# Nanobody mutations against a Paracoccaceae chromosome partitioning protein

The target was a chromosome partitioning protein from Paracoccaceae.

Target sequence: MSTKTPILIAAMNRKGGIGKTTLVRALTSAIVHAGKSVLLIDTDPNRALISWQLRAQEAGFGSPLMSCKETLDMDVLNTMLDEAFDAGAVDFIIIDTQGGGGVWADTIAAQVHIIVAPVILARTDVEDSLKSFAWYQRLADRVDQPELLPKYCSVITKFDSKTRSGESKLRQTEQQHLLTVAQKLKPLSYALRLRPAYQDMDETGLLGEIARRMREEANVLKRGQAVRFEEALQEATYVLNELLAEGSGVSFDPEAAHA

Starting nanobody, numbered sequentially along the chain: EVQLVESGGGLVQPGRSLTLSCAASGFIRFTEVIGWYRQAPGKQRELVAAIANYRTYYIDSVRGRFTISRDNAKNSIYLQMNSLRPEDTALYYCARWNLFGSPKDPGSYWGQGTQVTVSS

All structures and outcomes were computed by a prediction model, with nothing measured in the lab.

## Y57V

Y57V, in CDR2, ranked worse than the starting design. Valine still lay against the target's Q145, E147 and L148, as tyrosine had, and binder R55 gained a contact with target P150. The contacts did not explain the drop.

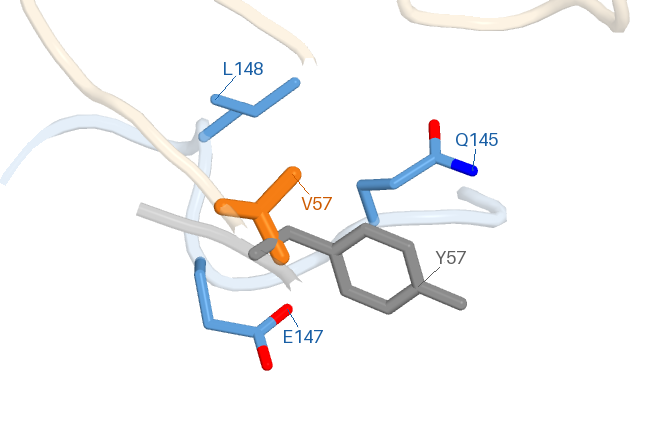
Y57V beside target Q145, E147 and L148, with the old side chain gray, the new one orange and target residues blue. These views use one predicted model apiece and draw its polar contacts as dashes; the text goes by what most predictions agree on, which may be fewer bonds.

## L99F

L99F, in CDR3, sharply reduced predicted binding. Leucine had sat among the target's hydrophobic A110, V143, L148 and L149, and the model could not place the variant reliably. Phenylalanine is also hydrophobic, so its larger, rigid ring was probably the problem.

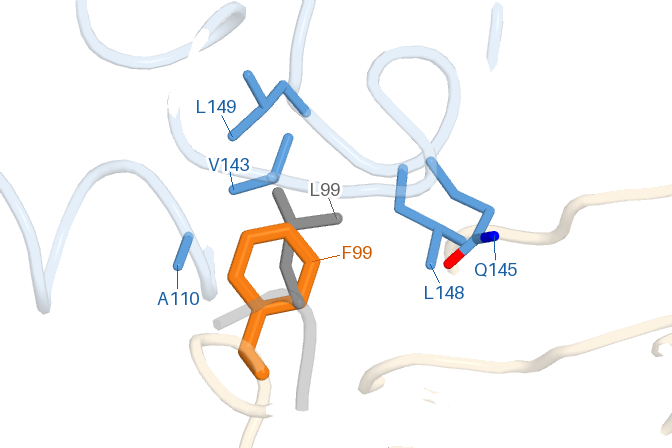
L99F among target A110, V143, L148 and L149.

## R29L+R55K+Y57A

With R29L+R55K+Y57A, the nanobody was far less likely to bind, by the model. In CDR1, R29 had formed a salt bridge with target D82 and a hydrogen bond with Q111, neither of which a leucine side chain can make. Binder R55 and Y57 had both rested on the target loop around L148. No dependable pose emerged, and the loss could not be assigned to one mutation.

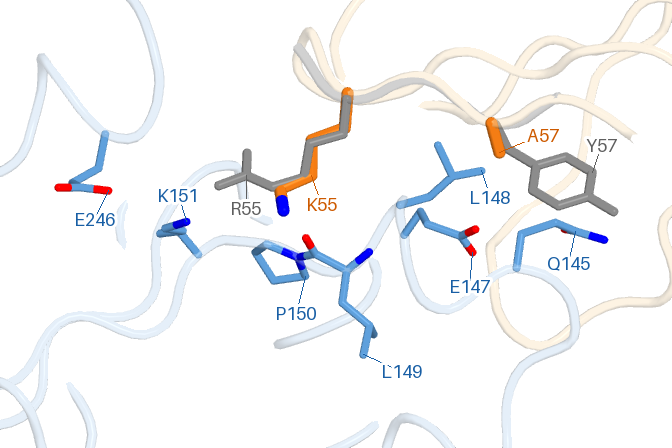
R55K and Y57A overlaid on the earlier pose, near target Q145, E147, L148 and K151.

## R55W+F100M

R55W+F100M ranked far worse. In CDR2, R55 had touched target L148 and K151 and hydrogen-bonded to the L149 backbone. In CDR3, F100 had covered target D106, A110, L139 and V143. Replacing a flexible arginine with a bulky ring, or giving up the flat phenylalanine surface, may have spoiled the fit, but the variant's placement was too uncertain to tell.

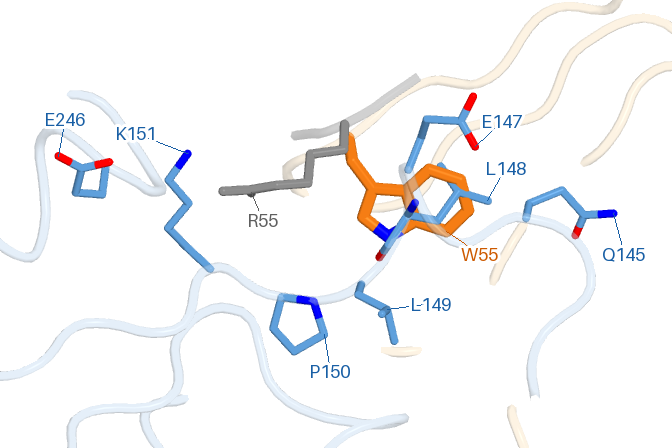
R55W overlaid on the earlier pose, near target L148, L149, P150 and K151.

## A50Y+N53V+R55E

Predicted binding fell steeply with A50Y+N53V+R55E, all in CDR2, and no reliable complex formed in the model. Binder A50 had only grazed target L148, while N53 had hydrogen-bonded to the target's V112 backbone. Plausible causes were crowding by tyrosine, loss of the asparagine's polar group, and a new negative charge near target E147.

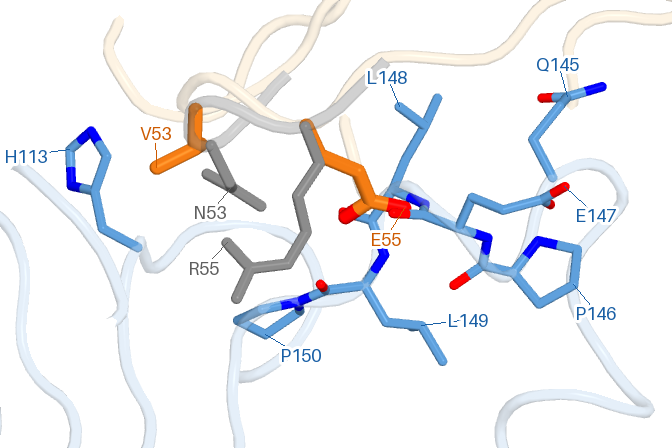
R55E and N53V overlaid on the earlier pose, near target H113, E147 and L148.

## Y57H+F100Y

Y57H+F100Y made the nanobody much less likely to bind, by the model. It put a smaller, more polar ring where Y57 had met target Q145, E147 and L148, and added a hydroxyl to the ring facing target D106 and L139. Without a trustworthy pose, the cause remained unclear. The starting design was still the current lead.

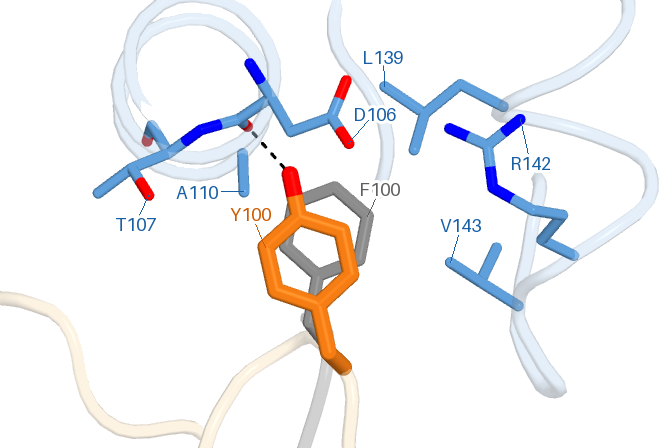
F100Y beside target D106, A110, L139 and V143.

## A52L+G101R

A52L+G101R improved predicted binding and became the current lead. In CDR2, leucine kept alanine's contact with target L148, presumably burying more hydrophobic surface. Binder R55 also gained hydrogen bonds to the target backbone at V112 and L148, along with packing on L149. CDR3 position 101 had no consistent target contact before or after, although the two mutations' contributions were not separated.

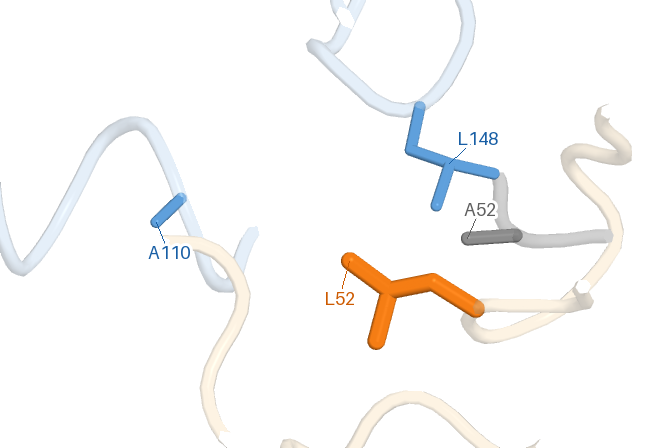
A52L beside target A110 and L148.

## R55K

R55K left predicted binding essentially unchanged and was not kept. Arginine had hydrogen-bonded to the target backbone at V112, H113, L148 and L149, whereas lysine did so at A110, V112 and L148. Elsewhere, binder R29 gained contacts with target N78 and T79, while binder F30 lost target L8. Either long, positive side chain seemed able to serve the backbone carbonyls here.

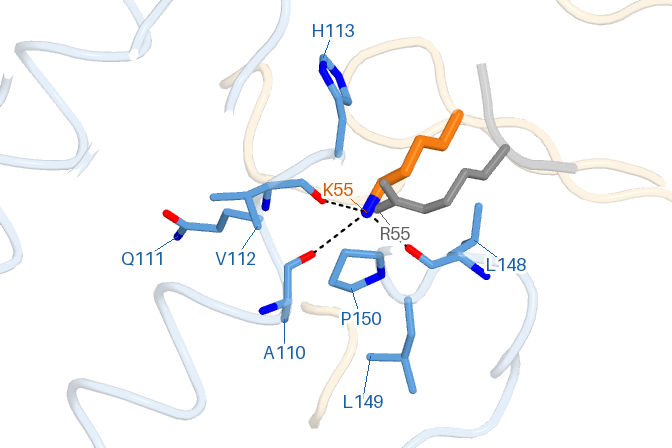
R55K near target A110, V112, H113, L148 and L149.

## Y57K

Y57K ranked far below the current lead. Tyrosine had lain across target Q145, E147 and L148, and with lysine the model found no convincing arrangement. A positive charge might look attractive next to E147, but the result suggested that nonpolar packing mattered more at this position.

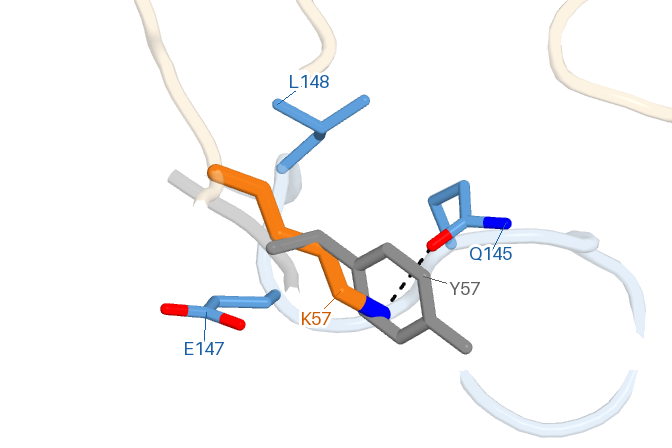
Y57K beside target Q145, E147 and L148.

## N53H+R55K

Predicted binding was reduced by N53H+R55K. Histidine kept asparagine's contact with target H113 and added a hydrogen bond to the Q111 backbone. Lysine still touched target L148, L149 and P150, but made none of arginine's backbone hydrogen bonds. Since R55K alone had been neutral and had retained such bonds, their loss in this pairing was a likely cause.

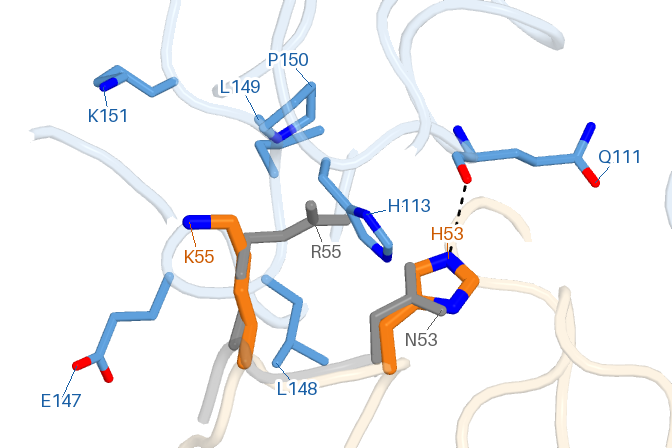
R55K and N53H near target Q111, H113, L148 and P150.

## L52I+F100P

L52I+F100P ranked much worse, and its pose was unresolved. Isoleucine changed the branching of the side chain that had met target L148. Proline removed the aromatic ring from target D106, A110, L139 and V143 and may have distorted CDR3. It was the more drastic change chemically, but neither mutation was tested alone.

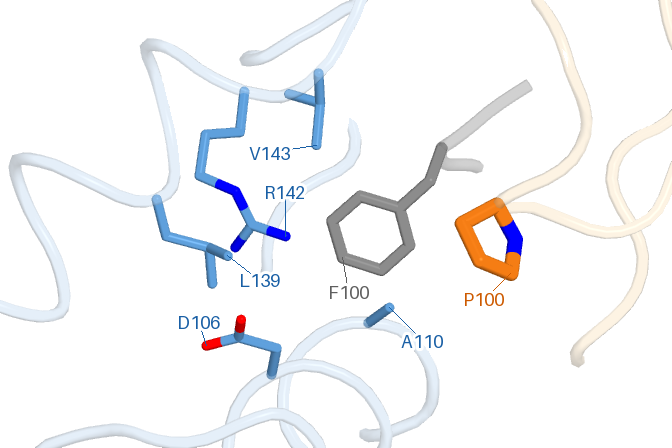
F100P overlaid on the earlier pose, near target D106, A110, L139 and V143.

## T31Y+Y57V+F100Y

The T31Y+Y57V+F100Y variant was more likely to bind, by the model, and took over as the current lead. In CDR1, Y31 kept threonine's contact with target Q111 and also reached N78. Binder V57 touched the same residues as Y57. Binder Y100 hydrogen-bonded to target D106 and stayed on L139, but no longer lay against A110 or V143.

Y57V alone had ranked worse, and F100Y had been part of a far worse pair, both in the starting background. The longer reach of Y31 or the new hydroxyl of Y100 may have helped here, but no single mutation could be credited.

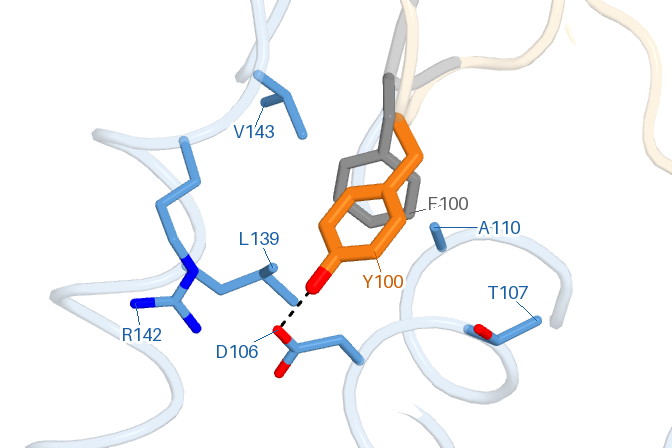
F100Y near target D106, T107, L139 and V143.

## N53H

N53H on its own ranked better and was carried forward. Like asparagine, histidine touched and hydrogen-bonded to target H113, and it added a bond to the Q111 backbone. CDR1 shifted too: F30 traded target D82 and Q111 for T5 and P6, and Y31 gained target L81. The Q111 bond had also appeared in N53H+R55K, so its benefit seemed to depend on context, perhaps on keeping R55 or on the mutations adopted since.

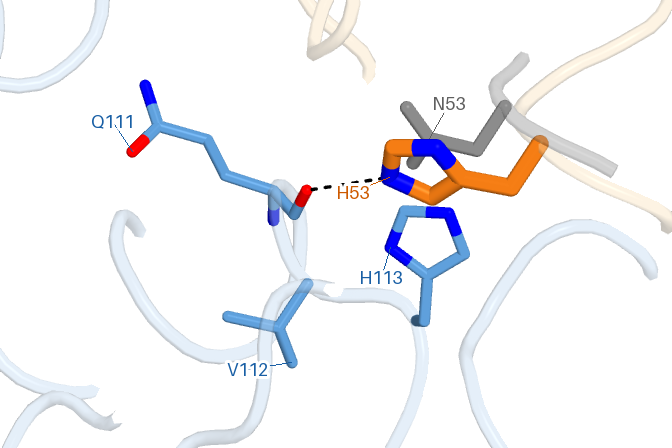
N53H beside target Q111, V112 and H113.

## Y54T

Y54T, in CDR2, ranked about level with the current lead and was not adopted. Tyrosine had leaned on target H113, G247 and S248, while threonine only brushed G247. Those ring contacts apparently contributed little.

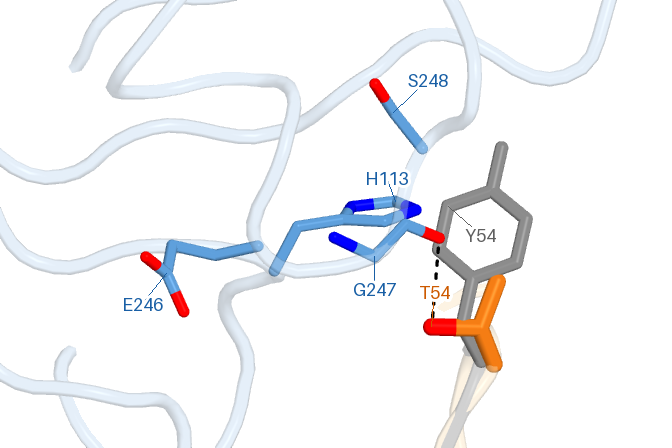
Y54T beside target H113, G247 and S248.

## R29T+F30S+S102R

R29T+F30S+S102R greatly reduced predicted binding and left no credible pose. Binder R29 had made the salt bridge to target D82, and F30 had nestled among target T5, P6, L8, L81 and F85. Small polar residues probably could not fill either role. In CDR3, S102 had scarcely reached target V103, and the effect of arginine there was unknown.

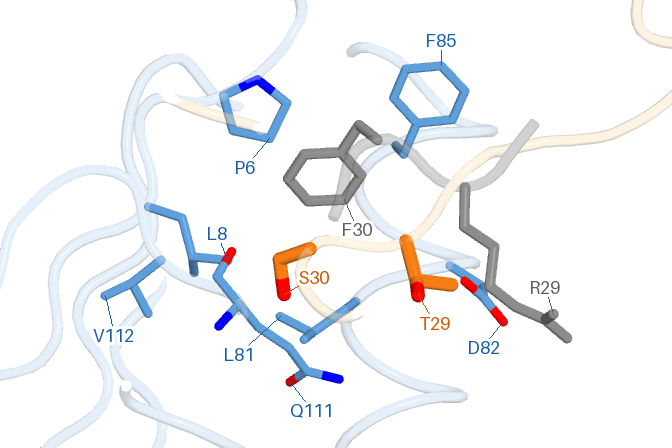
F30S and R29T overlaid on the earlier pose, near target P6, L8, L81, D82 and F85.

## F30S+Y31T+H53N

F30S+Y31T+H53N ranked far worse, and the model could not settle its position. Serine again took the ring from a largely hydrophobic patch. The two reversions removed the tyrosine that had hydrogen-bonded to target D82 and the histidine that had bridged target Q111 and H113. Earlier designs had tolerated T31 and N53, which made F30S the main suspect, though it was never isolated.

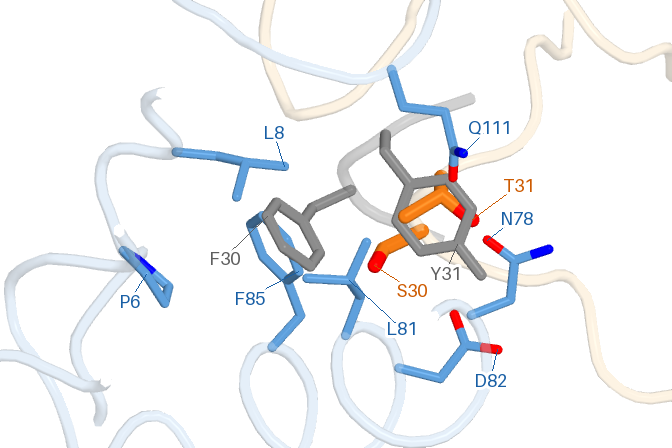
F30S and Y31T near target L8, N78, L81, D82 and F85.

## The final design and what the predictions favored

The best design carried T31Y+A52L+N53H+Y57V+F100Y+G101R. It ranked far better than the start, with a confidently predicted interface.

Final sequence: EVQLVESGGGLVQPGRSLTLSCAASGFIRFYEVIGWYRQAPGKQRELVAAILHYRTVYIDSVRGRFTISRDNAKNSIYLQMNSLRPEDTALYYCARWNLYRSPKDPGSYWGQGTQVTVSS

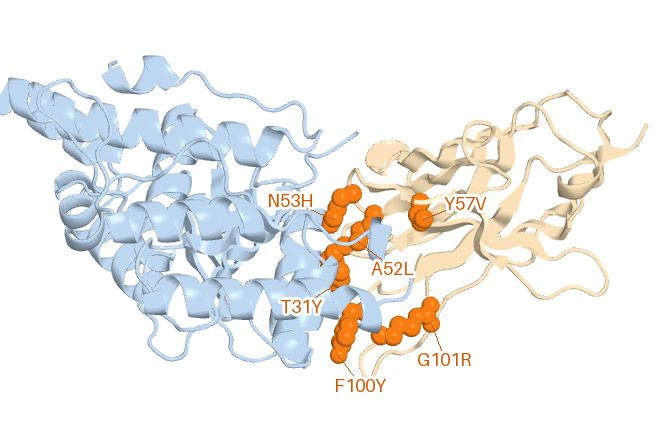
The whole final complex, with the target pale blue, the binder pale orange and side chains that differ from the start as orange spheres.

The predictions favored a binder that covered two hydrophobic areas. Aromatic F30 occupied the patch around target L8, L81 and F85, while aliphatic V33, L52, V57 and L99 gathered around target L148.

Around these areas, they favored partners for the target's acids: binder R29 and Y31 for D82, Y100 for D106, and R101, which formed a salt bridge with D144 in the final model. These roles rested on contacts and combined mutations. Single mutations supported histidine at binder position 53 in the later background and showed that position 54 tolerated a smaller residue. Position 55 suited a long, positive hydrogen-bond donor facing the target backbone, with arginine safer than lysine.

The clearest changes to avoid, by the model, were phenylalanine at binder position 99 and lysine at 57, where even valine ranked worse alone. Every variant that lost the aromatic ring at 30 or 100, or the arginine at 29, also ranked far worse, though always alongside other mutations.